# Side-chain recognition between a minibinder and glutaredoxin 21

The target was glutaredoxin 21 from the flowering-plant group Pentapetalae, a small protein of the thioredoxin fold. Its binding site was largely helical, a hydrophobic patch bordered by polar side chains.

Target sequence: MDIVRRLVADRPVVIFSRSTCCMSHSIKTLISSFGANPTVYELDQIPNGKQIERALVQQLGCQPSVPTVFIGQEFVGGDKQVMSLQVRNELGSLLRKAGAIWI

Starting minibinder, 94 residues: SNMKARILKVQDDPNATAEDYIKILDEFAKMTKDKDVKEVIKLLKKMLKNIRKYLKYAKKIMKRLDKVESPDAELAYMITLAVFAFVIRELRNS

Computed backbone of the complex, before any changes:
Amino acid sequence: MDIVRRLVADRPVVIFSRSTCCMSHSIKTLISSFGANPTVYELDQIPNGKQIERALVQQLGCQPSVPTVFIGQEFVGGDKQVMSLQVRNELGSLLRKAGAIWI
Amino acid sequence: SNMKARILKVQDDPNATAEDYIKILDEFAKMTKDKDVKEVIKLLKKMLKNIRKYLKYAKKIMKRLDKVESPDAELAYMITLAVFAFVIRELRNS
Repeated sequence: MDIVRRLVADRPVVIFSRSTCCMSHSIKTLISSFGANPTVYELDQIPNGKQIERALVQQLGCQPSVPTVFIGQEFVGGDKQVMSLQVRNELGSLLRKAGAIWI
Repeated sequence: SNMKARILKVQDDPNATAEDYIKILDEFAKMTKDKDVKEVIKLLKKMLKNIRKYLKYAKKIMKRLDKVESPDAELAYMITLAVFAFVIRELRNS
């Protein structure tokens, strides 16, 4: 069982980050502004953070950005990809489809 | 810099208003030499004054941000995200 798949399975929004990343905080705030409650894994603060990072590298085929965002169990990307969804007016609907928000 | 800390603090303040963001943007405009960042700041202020047009301004802002190559790029992204989050929250509450 893939550790990344397990971590995102029951969580509508998952953000993999590091505790020192200001951009990750800003992305969490943006998603929360829709009424969502994102789950944040600060990989530098948890014992299996290196294992998770290695699994992300394998799943994505490259070194993941910080933050790395999953919505509805699907990889979205980092801050630029989330912002792109927002300017296309697609972030709210993606969050609703994932069950992260009701409206 | 102290600007990043101010952005983080205002994002976490439930009583923050559009004017609180405008004060930060005005200070950033004085500090930056980057013409694209100055234009992003101008557009963000217009958005804060007319949140119903947020998509129009957001598209223009992102197009301009893609051109920023200066050291101010990260700060420009941070304040842009903060303003977007504020405006979305205001639109939900209106």

The binder laid helix 5 across the target's Met23, Ile27, Leu30, Phe34 and Met83. Helix 1 met one border at target Cys22, His25 and Thr29, and helix 4 met the other at Gln86, Val87 and Asn89.

All structures and binding changes described here were computed, and none was checked by experiment. Each design was made from, and compared with, the best one so far, called the reference.

## Design 1: Leu8→His

Histidine in place of Leu8, on binder helix 1, was predicted to diminish binding and was not kept. Both side chains rested against target Cys22 and His25, so the polar imidazole was probably a poorer partner for that surface than leucine's hydrocarbon.

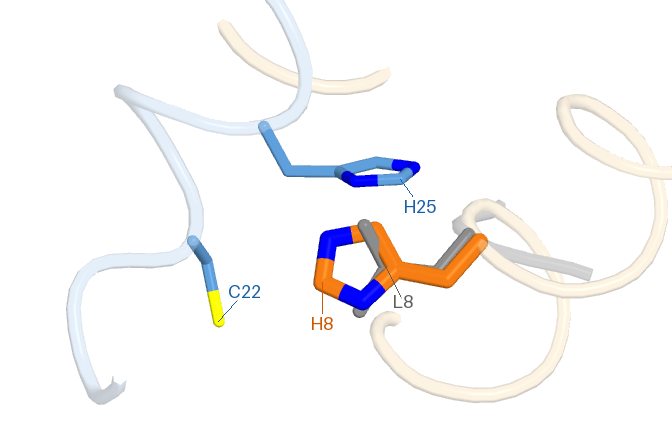
Leu8→His beside target Cys22 and His25, with the old side chain gray, the new one orange and target residues blue. Here and below, any dashes link polar atoms that lie close in one sampled model; the text goes by what most predictions agree on, which may be fewer bonds.

## Design 2: Gln11→Tyr/Met62→Gly

This pair came out far behind in the prediction and was dropped. Gln11 had touched target Thr29, and Met62 had covered target Met83 and Val87, but the variant could not be placed reliably. A bulky ring, lost hydrophobic cover or glycine's tendency to loosen helices could each have contributed.

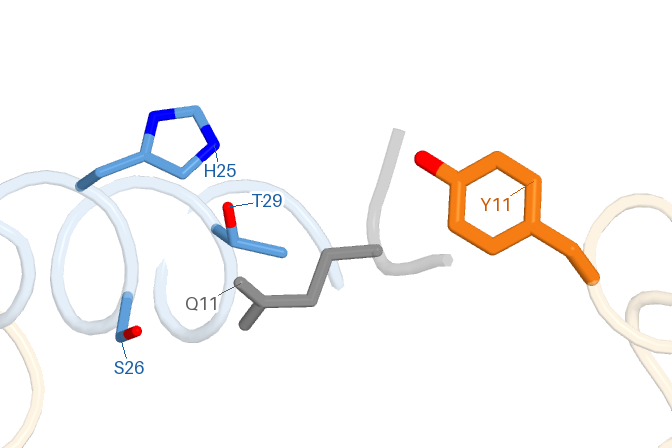
Gln11→Tyr, superimposed on the earlier pose, near target His25, Ser26 and Thr29.

## Design 3: Leu8→Met

Leu8→Met left predicted binding about the same, and the reference stood. Methionine preserved the contacts with target Cys22 and His25, consistent with one nonpolar side chain standing in for another of similar size.

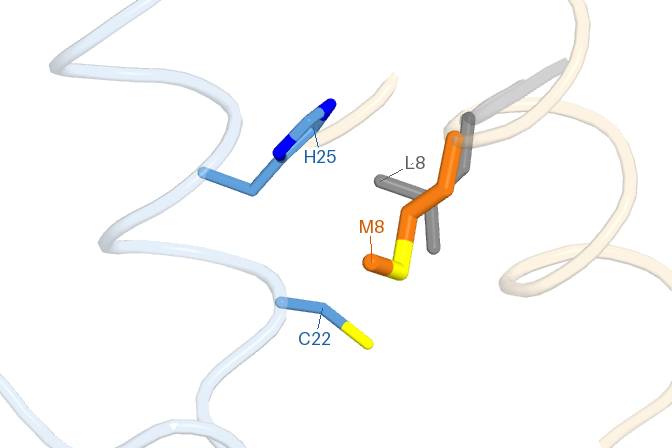
Leu8→Met with target Cys22 and His25.

## Design 4: Arg89→Tyr

A predicted loss followed Arg89→Tyr on binder helix 5, so arginine stayed. Either residue only grazed target Ser33, and the contacts did not explain the difference.

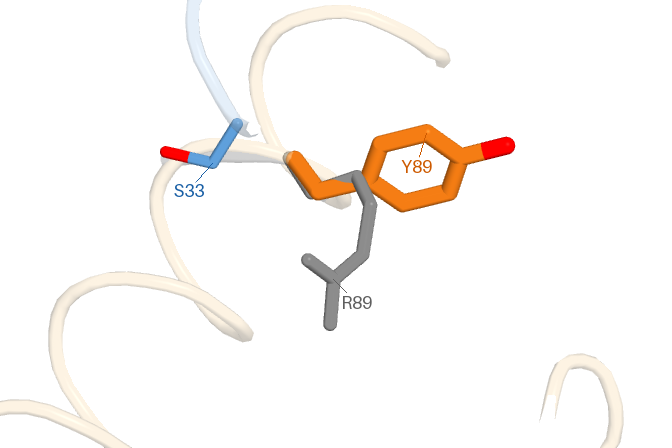
Arg89→Tyr near target Ser33.

## Design 5: Asp12→Asn

Asp12→Asn, on helix 1, came out behind in the prediction and was set aside. Aspartate had formed a hydrogen bond with target His25, whereas asparagine hardly met it. As the two are nearly alike in shape, the charged carboxylate was probably the better acceptor.

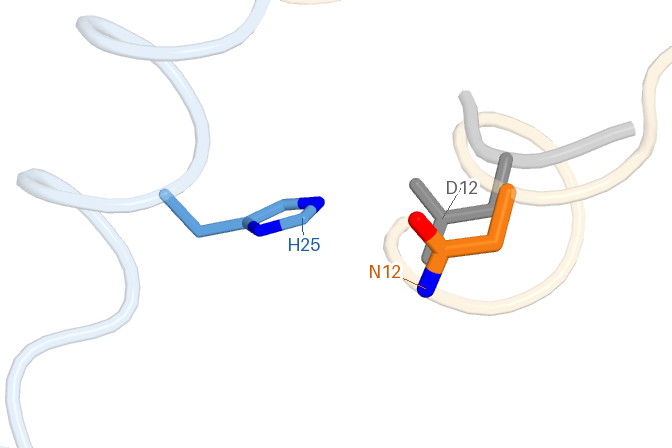
Asp12→Asn beside target His25.

## Design 6: Asp12→Ser

Serine at the same position was predicted to diminish binding, and Asp12 was retained. The hydrogen bond to target His25 disappeared and no lasting contact replaced it, presumably because serine offered neither the reach nor the charge.

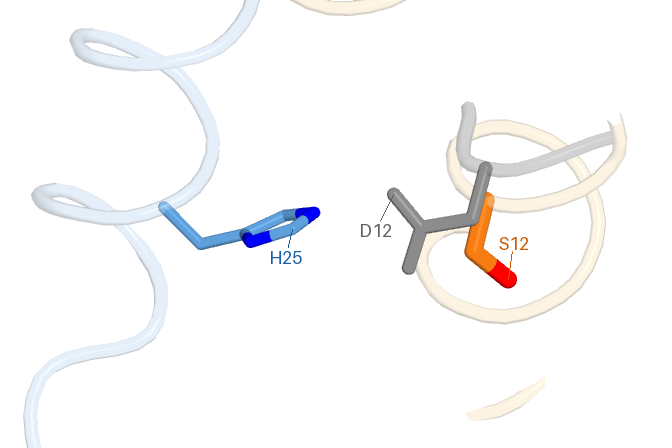
Asp12→Ser with target His25.

## Design 7: Glu74→Leu/Ile88→Tyr

These helix 5 substitutions brought a large predicted loss and were discarded. Position 74 skimmed target Met23 before and after. Tyr88 kept isoleucine's contacts with target Ser33 and Phe34 but lost Gln86, while binder Gln11 gained target Ser26. The ring may have fitted poorly, although neither substitution was tried alone.

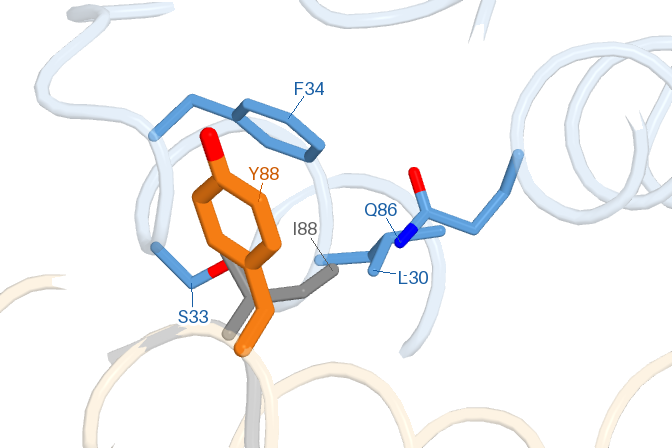
Ile88→Tyr among target Leu30, Ser33, Phe34 and Gln86.

## Design 8: Leu8→Ala

With Leu8→Ala the design fell behind in the prediction, leaving the reference unchanged. Alanine lost target Cys22 and only brushed His25, though binder Gln11 now leaned on that histidine. A methyl group seemed too small to cover this border.

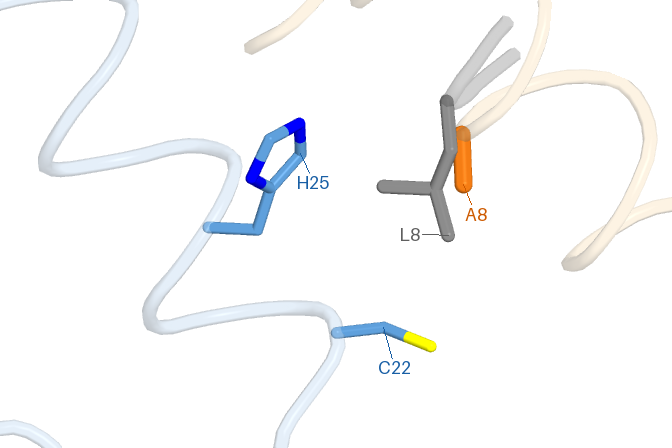
Leu8→Ala near target Cys22 and His25.

## Design 9: Asp12→Asn/Ala58→Thr

This combination came out about level in the prediction and was not adopted. Asn12 again gave up the hydrogen bond to target His25, and binder Ile88 lost target Gln86. On helix 4, Thr58 settled against target Val87, which alanine had scarcely reached. Because Asp12→Asn alone was a predicted loss, the threonine probably compensated.

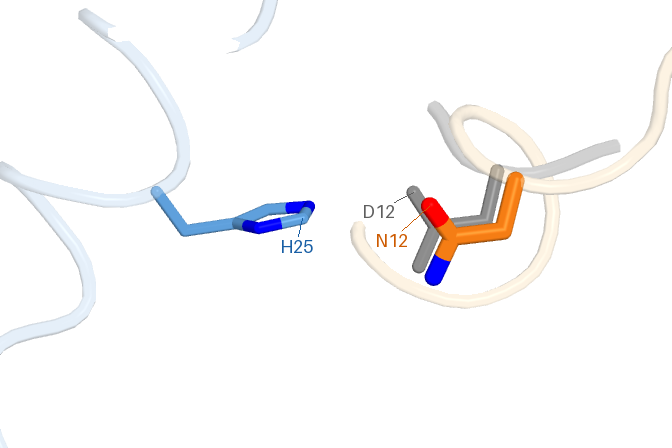
The Asp12→Asn substitution of this pair, with target His25.

## Design 10: Gln11→Glu

Gln11→Glu was predicted to boost binding, and this design became the reference. Glutamate kept glutamine's contact with target Thr29 and added both packing and a hydrogen bond with Ser26. A carboxylate accepts hydrogen bonds strongly from hydroxyl groups, which plausibly secured this border without extra bulk.

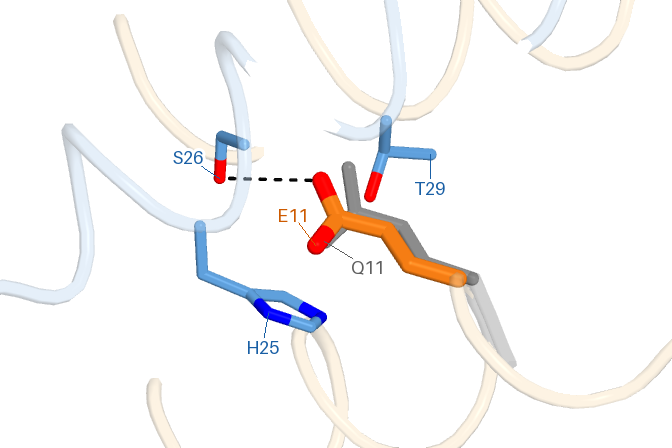
Gln11→Glu facing target His25, Ser26 and Thr29.

## Design 11: Glu11→His/Arg89→Lys

The prediction put this pair far behind, and Glu11 and Arg89 remained. His11 formed a hydrogen bond with target Thr29 but surrendered glutamate's hold on Ser26. Lys89, like arginine, lay at the fringe of target Ser33. Losing Ser26 was the likelier cause, though the two effects were not separated.

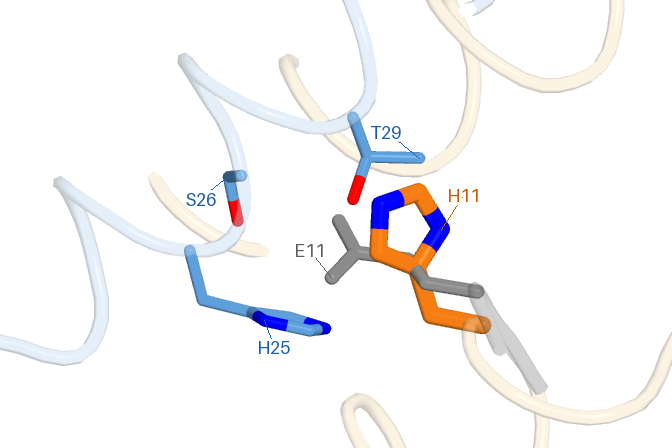
Glu11→His with target His25, Ser26 and Thr29.

## Design 12: Leu8→Met/Ile88→Thr

Together these substitutions gave a predicted gain, and both were carried forward. Met8 kept leucine's contacts with target Cys22 and His25. Thr88 still lay against target Ser33 and Phe34, but made a hydrogen bond to Gln86 where isoleucine had only packed. Binder Lys4, Glu11 and Thr80 also gained contacts with target Cys22, His25 and Met83, respectively.

Since Leu8→Met alone had been neutral in the starting design, threonine probably supplied the gain, being branched like isoleucine but offering a hydroxyl to the target's amide.

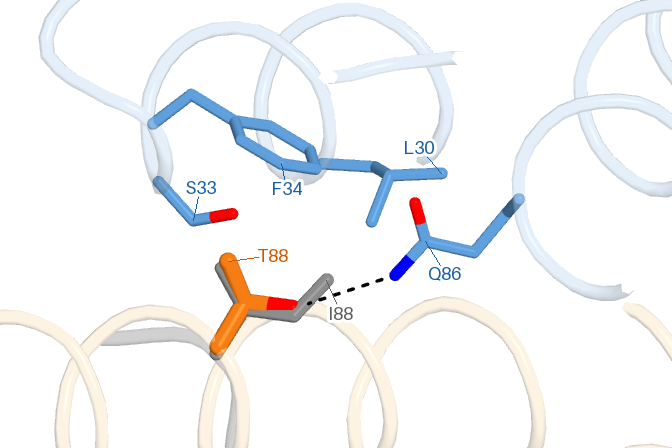
Ile88→Thr among target Leu30, Ser33, Phe34 and Gln86.

## Design 13: Tyr77→Met

Tyr77→Met, on helix 5, came out ahead in the prediction and gave the next reference. Methionine retained tyrosine's contacts with target Met23 and Met83 while releasing Lys80. A flexible nonpolar chain may have fitted the two methionines better than a rigid ring, making quality of fit more important than breadth of contact.

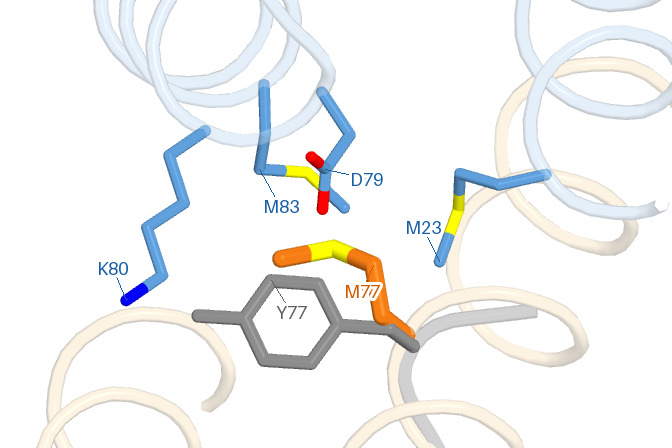
Tyr77→Met with target Met23, Asp79, Lys80 and Met83.

## Design 14: Tyr54→Ser/Met77→Lys

This pair was predicted to diminish binding sharply and was rejected. No dependable bound arrangement emerged. In the reference, Tyr54 had packed against and hydrogen-bonded to target Gln86, and Met77 had met target Met23 and Met83. Shortening the first or putting a charge at the second could each have been damaging.

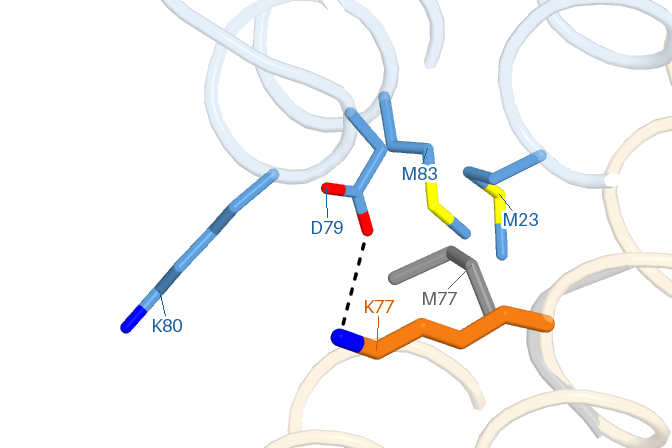
Met77→Lys near target Met23, Asp79, Lys80 and Met83.

## Design 15: Leu65→Glu

Leu65→Glu, on helix 4, produced a large predicted loss, so leucine stayed. It had made only glancing contact with target Met83, yet the variant's placement became uncertain. A charge may have disturbed the binder's own packing or been unwelcome beside the hydrophobic patch.

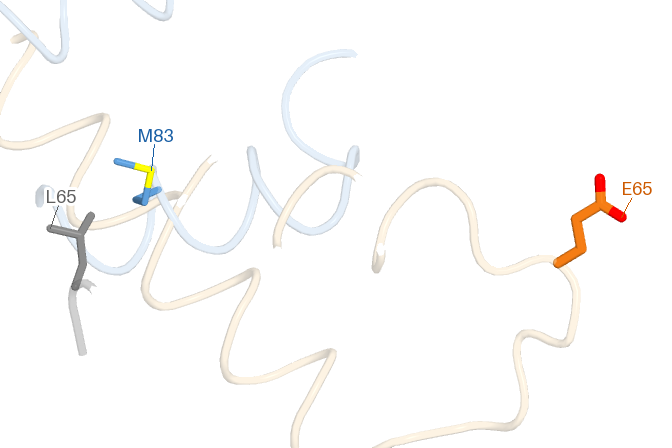
Leu65→Glu, overlaid on the earlier pose, near target Met83.

## Design 16: Leu55→Ala/Arg89→Met

Predicted binding was little changed by these substitutions, and neither was kept. Ala55 lost leucine's contact with target Asn89, while binder Met89 rested on target Ser33, as arginine did in this reference. Binder Met77 gained target Asp79 and Lys80, and binder Thr88 lost target Ser33. These shifts either mattered little or cancelled out.

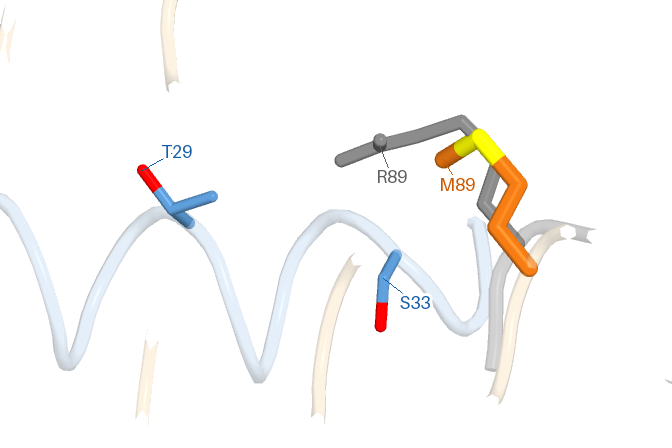
Arg89→Met beside target Thr29 and Ser33.

## Design 17: Leu55→Arg/Asp66→Glu

This helix 4 pair roughly tied with the reference in the prediction and did not replace it. Arg55 let go of target Asn89, and binder Lys59 lost target Val87, while position 66 had no persistent target contact in either form. That outer edge of the site appeared to contribute little.

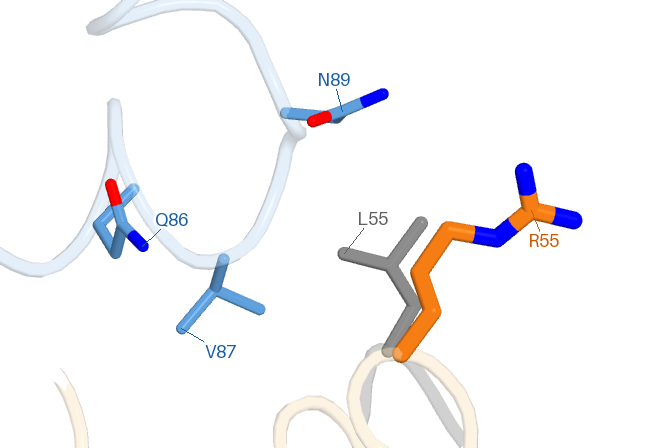
Leu55→Arg with target Gln86, Val87 and Asn89.

## Design 18: Lys33→Ser/Leu55→Arg

Neither a clear gain nor a loss was predicted for this pair, and the reference held. Binder position 33, in a loop, did not engage the target with either residue. Arg55 merely grazed target Asn89, again suggesting that leucine's contact there was dispensable.

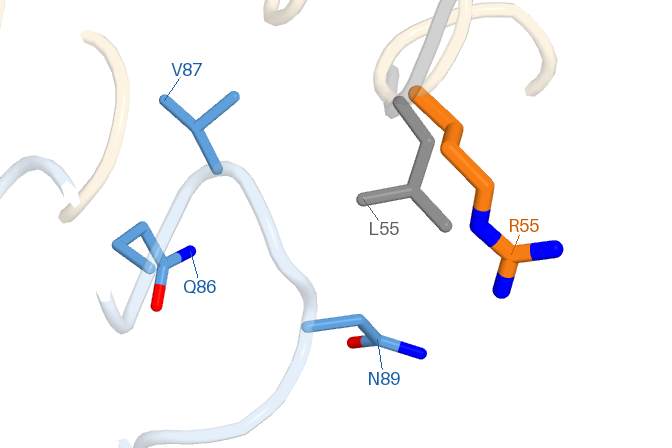
The Leu55→Arg substitution of this pair, near target Gln86, Val87 and Asn89.

## The resulting binder and the target's preferences

Design 13 was the best overall. Carrying Leu8→Met/Gln11→Glu/Tyr77→Met/Ile88→Thr, it came out far ahead of the starting binder in the prediction, with a confidently modelled interface.

Final sequence: SNMKARIMKVEDDPNATAEDYIKILDEFAKMTKDKDVKEVIKLLKKMLKNIRKYLKYAKKIMKRLDKVESPDAELAMMITLAVFAFVTRELRNS

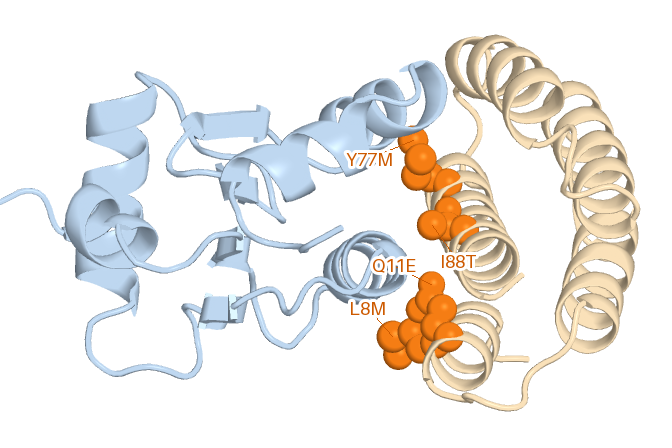
The whole final complex, with the target pale blue, the binder pale orange and side chains that differ from the start as orange spheres.

The predictions favored a nonpolar center. Binder Met62, Met77, Met78, Leu81, Phe84 and Ala85 covered the patch around target Met23, Ile27, Leu30 and Met83. Methionine suited position 77 better than tyrosine, while the roles of the others were inferred mainly from their contacts.

Around that center, the predictions favored compact hydrogen-bonding partners: binder Glu11 for target Ser26, Asp12 for target His25, and probably Thr88 for target Gln86, which binder Tyr54 also engaged. Position 8 did best with leucine or methionine against target Cys22 and His25, whereas position 55 tolerated both small and charged residues in the pairs tried.

The substitutions to avoid, as predicted, were histidine or alanine at binder position 8, asparagine or serine alone at 12, glutamate at 65 and tyrosine at 89. Rings at 11 or 88, serine at 54, glycine at 62 and lysine at 77 were also suspect, although each appeared only alongside a second substitution.